# Editing a nanobody against ribosomal protein eL22

The surface that this nanobody covered was built around a tryptophan, with acidic helical patches nearby and a strand that ran out into a loop. It belonged to eL22, a large ribosomal subunit protein from Galendromus occidentalis. Everything said here about structure and binding came from computed predictions, not measurements.

Target sequence: MAAAKPARKPVKKTKKGVSGTGKKVGGKKGQLKYFVDCAHPVEDGIMKVSEFEAFLNSRIKVNNKTNNLGKDIVVSREKNKILITSNIAFSKRYLKYLTKKYLKKAGVRDWLRVVATTKDAFELVYYKVPNEDEGEEEEGNE

Starting nanobody: QVQLQESGGGLVQAGGSLRLSCAASGNIRSLNFMGWYRQAPGKEREFVAAILYSGSAQYADSVKGRFTISRDNAKNTVYLQMNSLKPEDTAVYYCASDGPKYWGQGTQVTVSS

Predicted structure:
């Protein structure tokens, strides 16, 4: 069990986390990889990892268009972890945004917080206390 | 340290009802997640229902419409009302809390046909 993290600095979610990523890093050496560990909620039956995978495939925008992943972004699954592999710019913050959107769509947003575990990974964990902040900073200061 | 104590299990005929209770005690700070899991002989433990401090509830598909979870936050107690019971519901029912991190000892529910 990792120590609970206090809320950090979230930013406006409608900006950088939603737009297409544009061209930036290409080739194998600059490939980005991110993980979302869904083991806990999936093992408990609260969430289906296959539905989350399908959501990501349909909702990730490339050049401001959904369903436009091509060869640039691959969403895959290793057991109950989601792996995002990208040859173009793709931010960890955008992955967090989409993960939260999925949790809302699935009706479990108030159940699960999205916690950064490493620079390249998130984990879905249950809120331990009723009024605990989400696992990351709020993105807007407004 | 948190202790969970289940009660209310027993033998009931198919179509009948039972109400399970689970009281939390010990070093309680504030419990958000409280829920029920069950394990039938030869099967893995499976999720049944859970409820947050706020009252938000989730159910396994196999029990939706038949089971209702509720909680009394003042007593740190969660309840599972089980209606229209089927032989397939026969299992040891476990209360779980905090993630879940804490588990009760289990209470047997047997549904005879």
């Amino acid at each position: 069990m990792a120590a609970a993290k206090p809320a950090r600095k979230p930013v406006k979610k409608t900006k950088k986390g939603v737009s297409g990523t544009g061209k930036k890093v290409g080739g194998k050496k600059g490939q980005l990889k991110y993980f979302v560990d869904c083991a806990h909620p999936v093992e408990d039956g609260i969430m289906k990892v296959s539905e989350f995978e399908a959501f990501l495939n349909s909702r990730i925008k490339v050049n401001n268009k959904t369903n436009n992943l091509g060869k640039d972004i691959v969403v895959s699954r290793e057991k109950n972890k989601i792996l995002i592999t990208s040859n173009i710019a793709f931010s960890k913050r955008y992955l967090k945004y989409l993960t939260k959107k999925y949790l809302k769509k699935a009706g479990v947003r108030d159940w699960l917080r999205v916690v950064a575990t490493t620079k390249d990974a998130f984990e879905l964990v249950y809120y331990k206390v009723p009024n605990e902040d989400e696992g990351e900073e709020e993105e807007g200061n407004e | 340290q948190v202790q969970l104590q289940e009660s209310g299990g027993g033998l009931v005929q198919a179509g009948g009802s039972l109400r399970l209770s689970c009281a939390a005690s010990g070093n309680i700070r504030s419990l958000n997640f409280m829920g029920w899991y069950r394990q039938a002989p030869g099967k893995e433990r499976e999720f049944v229902a859970a409820i947050l401090y706020s009252g938000s509830a989730q159910y396994a598909d196999s029990v939706k419409g038949r089971f209702t979870i509720s909680r009394d936050n003042a007593k740190n107690t969660v309840y599972l009302q089980m209606n229209s019971l089927k032989p397939e519901d026969t299992a040891v029912y476990y209360c779980a809390s905090d993630g879940p991190k804490y588990w009760g000892q289990g209470t047997q529910v047997t549904v005879s046909s």

In the starting model, binder residues F33, A50, L52 and Q58 gathered around target W111. The binder's framework residues Y37 and F47 covered the patch formed by target D44 and I46, while its N32 and Y53 met the target stretch from Y127 to P130. A script chose the edits, making each variant from the best design so far, called the incumbent.

## CDR3 and the neighboring loops

G99P/P100R changed adjacent CDR3 residues that had only grazed target D44 and Y126. The variant was predicted to bind better and became the incumbent. P99 now rested against target Y126, and R100 formed a salt bridge with target D44, although binder Y37 lost its hydrogen bond to that aspartate. A long, positive side chain plausibly suited the acidic patch, but its effect could not be separated from the proline's.

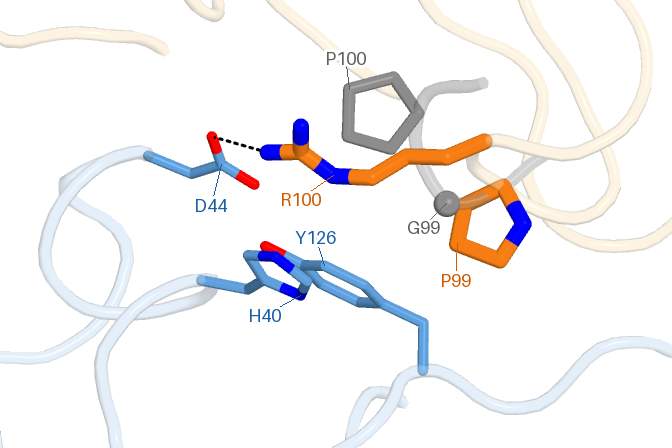
G99P/P100R is shown near target H40, D44 and Y126, with old side chains in gray, new ones in orange and target residues in blue. The close-ups each come from a single predicted structure, whose polar contacts are dashed; the description keeps to bonds found in a majority of the models.

N32L/L52V/R100A edited every CDR. N32 had lain against target V129, L52 against D110 and W111, and R100 had paired with D44. The combination was computed to be strongly unfavorable and was discarded. No reliable binding arrangement emerged, so losing the salt bridge was only one possible cause.

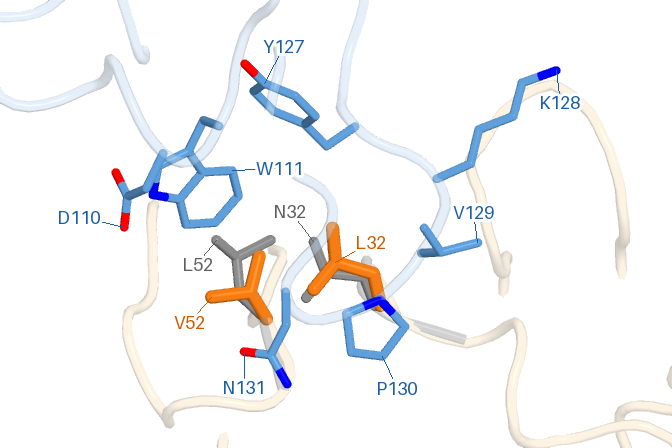
N32L and L52V are overlaid on the earlier pose, beside target D110, W111 and Y127 through N131.

## CDR1 and CDR2 along the target surface

In S30D/Q58K, the CDR1 serine had made only faint contact with target K128, and the CDR2 glutamine had leaned on target W111. Predicted binding improved, and both edits were carried forward. D30 formed a salt bridge with K128, while K58 lay across target I46, V108 and W111. Binder R29 also gained a backbone hydrogen bond with target V129. Either the charge pairing or the fit of lysine's hydrocarbon stem against nonpolar residues could have helped.

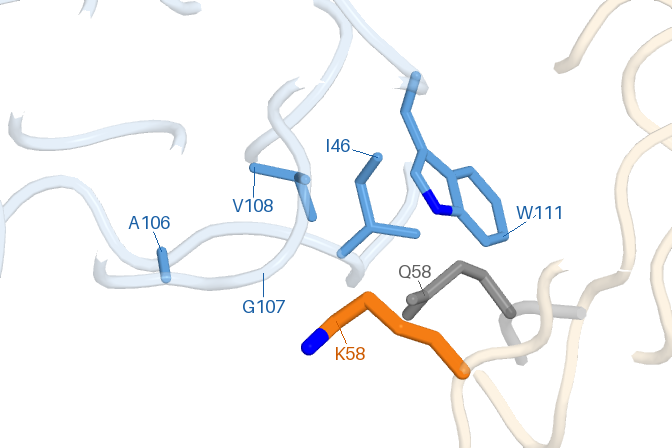
Q58K appears with target I46, A106, G107, V108 and W111.

N32D/Y53H/S56N spanned the same loops. Binder N32 had hydrogen-bonded to the backbone of target Y127 and touched Y127 through V129. Binder Y53 had touched V129, and S56 had hydrogen-bonded to target D110 and W111. This variant was predicted to bind far worse, leaving the incumbent in place. D32 and H53 reached target P130, but N56 merely rested on W111 without the serine's hydrogen bonds. Target K128 also lost its salt bridges to binder D30 and D98, suggesting a broad disruption of polar contacts.

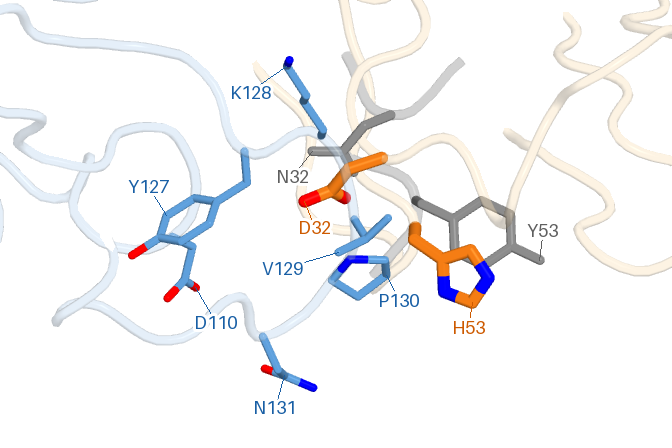
N32D and Y53H are drawn with target D110 and Y127 through N131.

I28D/S56E put acids in place of a CDR1 isoleucine that had skimmed target V129 and the serine that had bonded to target D110 and W111. The pair was computed to be unfavorable and was not kept. D28 remained at the margin. E56 still hydrogen-bonded to W111 but brought its negative charge close to D110, making repulsion a likely contributor.

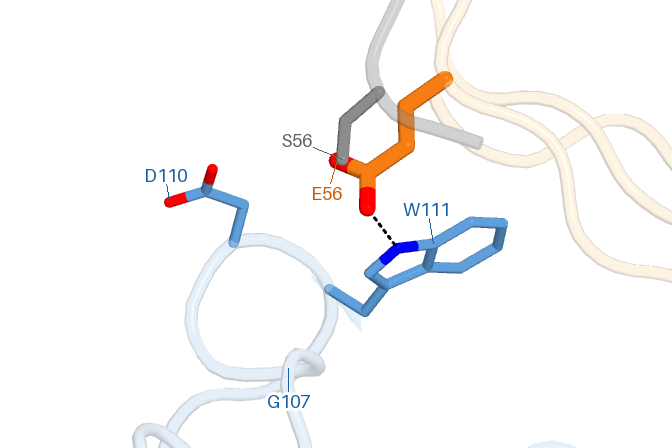
S56E is shown beside target G107, D110 and W111.

## The contacts with target D44 and D110

I51Y/R100S replaced a CDR2 residue that had hardly reached target W111, along with the arginine that had hydrogen-bonded to target H40 and paired with D44. Binding was predicted to be much worse, and the incumbent stood. The variant could not be placed reliably on the target. As with the alanine variant, removing the arginine was a plausible cause, though the bulky tyrosine might also have disturbed CDR2.

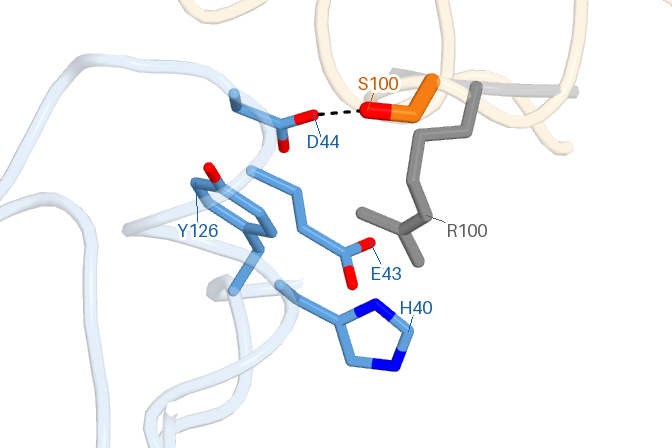
R100S appears with target H40, E43, D44 and Y126.

D30S/L52S/S56Q restored the original serine at position 30 and altered CDR2. D30 had paired with target K128, L52 had rested on target D110 and W111, and S56 had hydrogen-bonded to both. Together the edits were computed to be favorable, and this variant became the incumbent.

S30 had no lasting target contact. S52 kept the leucine's neighbors and added a hydrogen bond to D110, while Q56 bonded to the target backbone at G107, R109 and D110. Binder N32 exchanged its bond to target Y127 for bonds with D110 and W111. A small hydroxyl group beside the aspartate and an amide long enough to reach the backbone probably suited this polar surface. The salt bridge from position 30 was dispensable in this combination.

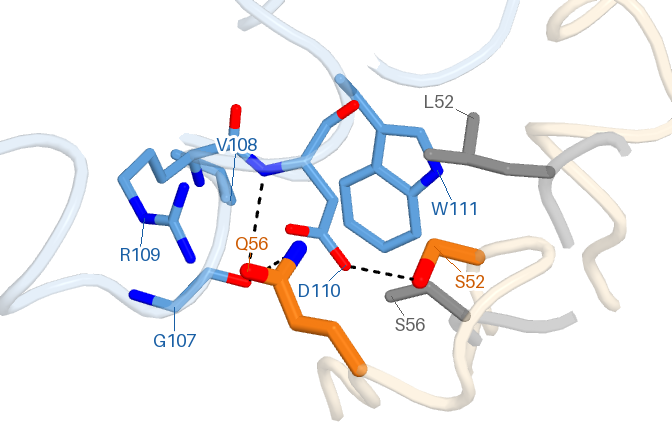
L52S and S56Q are drawn against target G107 through W111.

## The rim around target W111

N32E/F33H changed neighboring CDR1 residues. N32 had bonded to the backbone of target D110, used its own backbone to bond to W111, and touched P130. F33 had sat against target I46 and W111. The variant was predicted to bind far worse and was dropped. With no dependable model of the complex, the cause stayed uncertain, but an acid near D110 and a more polar ring at a hydrophobic contact were both candidates.

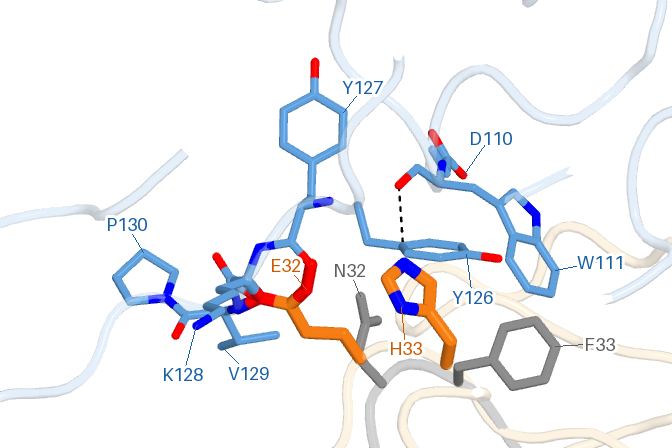
N32E/F33H is shown with target D110, W111 and Y126 through P130.

N32R/S52N enlarged two binder residues that had each hydrogen-bonded to target D110 and contacted W111. The computed effect was strongly unfavorable, so neither edit was retained. The nanobody shifted, with R32 lying against target Y126 and Y127 and N52 touching only W111. Binder Q56 also lost its bond to target G107. The larger side chains may have been unable to preserve the geometry around D110.

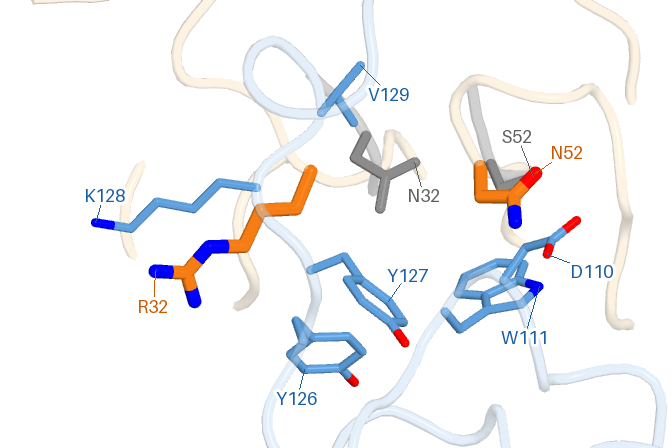
N32R/S52N appears near target D110, W111 and Y126 through V129, with the old binder overlaid on the new pose.

In N32V/Y53R, valine replaced the asparagine that had contacted target D110, W111 and P130, and arginine replaced a tyrosine that had only brushed P130. This variant was predicted to bind worse and was set aside. V32 kept the hydrogen bond from its backbone to W111 and touched target Y127 and V129, while R53 found no stable partner. The bond to D110 disappeared, as did binder Q56's bond to target G107. Valine's side chain cannot form hydrogen bonds, which may have explained part of the loss.

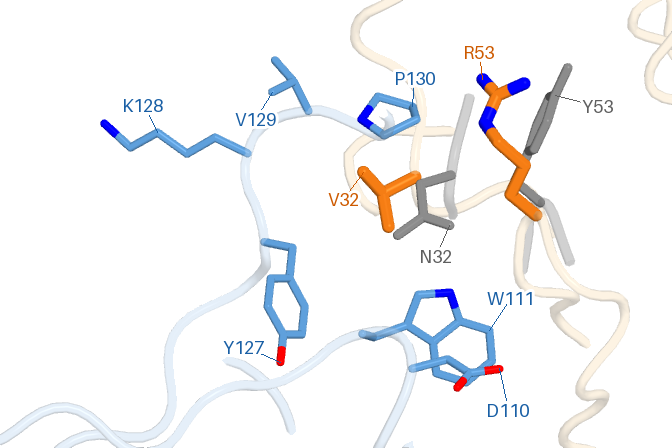
N32V/Y53R is drawn beside target D110, W111 and Y127 through P130.

A50V/Q56Y added bulk to CDR2, where A50 had touched target W111 and Q56 had bonded to the target backbone at G107, R109 and D110. Predicted binding was much worse, and the incumbent remained. V50 still met W111, but Y56 only leaned on D110. The loss of glutamine's hydrogen bonds seemed the likeliest reason, although crowding from valine could not be excluded.

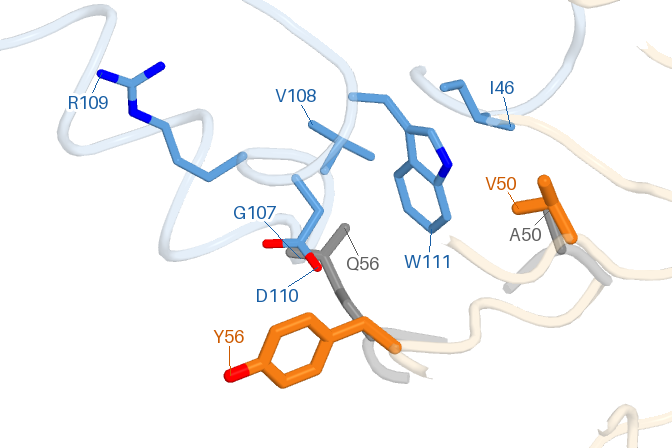
A50V/Q56Y is shown with target I46 and G107 through W111.

S52V/A57S exchanged the serine that had bonded to target D110 and a CDR2 alanine that had scarcely met target G107. These edits were computed to be unfavorable and were left behind. V52 contacted only W111, which S57 just grazed. Binder N32 gave up its bonds to D110 and W111 and returned to target Y127. This suggested that the hydroxyl at position 52 had helped organize contacts in CDR1 as well as making its own.

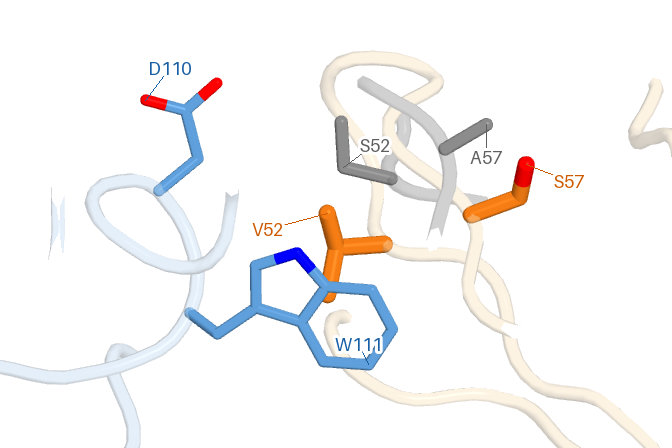
S52V/A57S appears next to target D110 and W111.

## Across the combined loop surface

N32Y/F33N/K58R altered the asparagine bonded to target D110 and W111, and the phenylalanine that had lain on target I46 and W111. It also replaced the lysine that had covered I46, V108 and W111 while bonding to the backbone of target A106. The variant was predicted to bind far worse and was rejected. No trustworthy pose was available to explain why. Losing the aromatic ring at position 33 was one possibility, and the conservative K58R edit could not be judged separately.

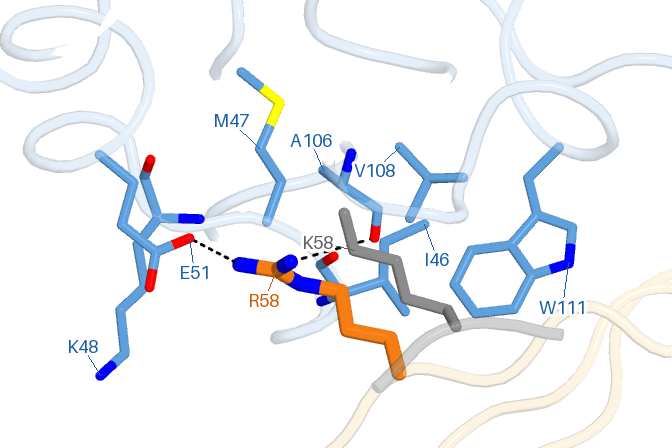
K58R is drawn with target I46, K48, E51, A106, V108 and W111.

N32Q/P99G lengthened the amide that had bonded to target D110 and removed the proline that had rested on target D44 and Y126. The change was computed to be highly unfavorable, and the incumbent was kept. Q32 bonded instead to the target backbone at Y127 and K128, and G99 made little contact. Binder S52 lost its bond to D110, and a new salt bridge from binder R100 to target E43 did not compensate. Both the amide's extra reach and glycine's flexibility may have mattered.

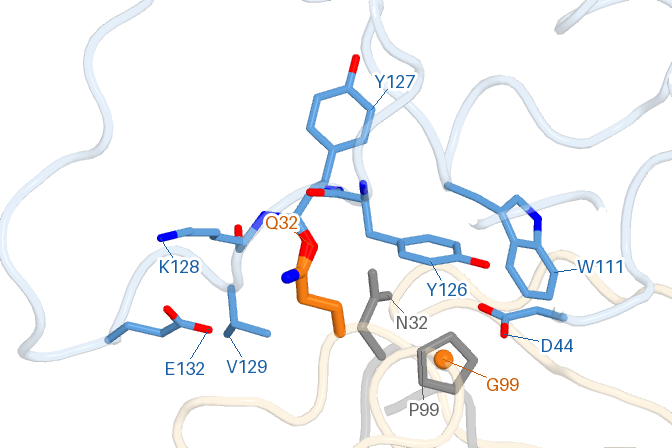
N32Q/P99G is shown near target D44, W111 and Y126 through V129.

S52D/R100N replaced the serine bonded to target D110 and the arginine paired with target D44. Far worse binding was predicted, and neither edit was adopted. The model offered no convincing placement, but chemistry suggested two penalties: an acid facing D110 and the removal of the positive charge facing D44.

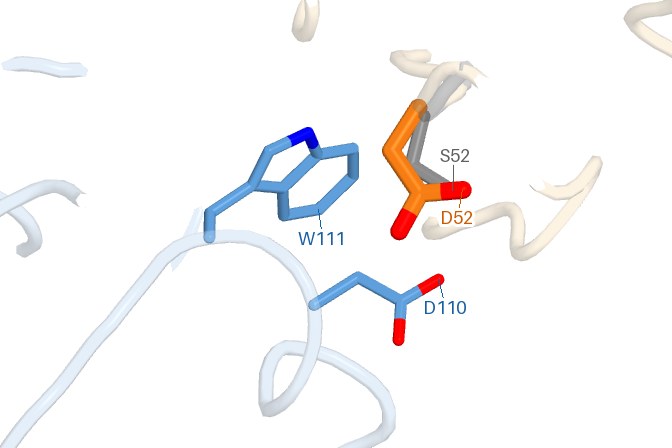
S52D is overlaid on the earlier pose, beside target D110 and W111.

## The whole interface

The best design overall carried L52S/S56Q/Q58K/G99P/P100R. It was predicted to bind far better than the starting nanobody, and its interface was modelled with confidence.

Final nanobody: QVQLQESGGGLVQAGGSLRLSCAASGNIRSLNFMGWYRQAPGKEREFVAAISYSGQAKYADSVKGRFTISRDNAKNTVYLQMNSLKPEDTAVYYCASDPRKYWGQGTQVTVSS

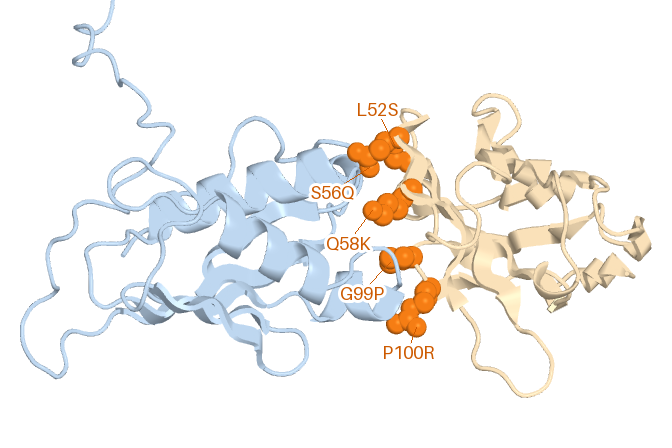
The final complex is shown with the target in pale blue, the binder in pale orange and side chains that differ from the start as orange spheres.

The predictions favored a binder that combined nonpolar contact around target W111 and I46 with polar partners for the nearby acids. The binder's aromatic F33 and F47, small A50 and long K58 supplied the nonpolar surface. Around target D110, the preferred combination was a small hydroxyl at binder position 52, glutamine at 56 and asparagine at 32, supported by a hydrogen bond from S54. At target D44 and Y126, it was proline at binder position 99 and a positive arginine at 100, alongside framework Y37.

The predictions disfavored variants that placed acids near target D110, gave up the hydrogen bonds of binder positions 52 and 56, or replaced binder N32, F33 or R100. Because edits always came in groups, these preferences were inferred from recurring patterns. On that evidence, this target called for nonpolar cover on W111, a positive charge at D44, and neutral hydrogen-bonding side chains of suitable length around D110.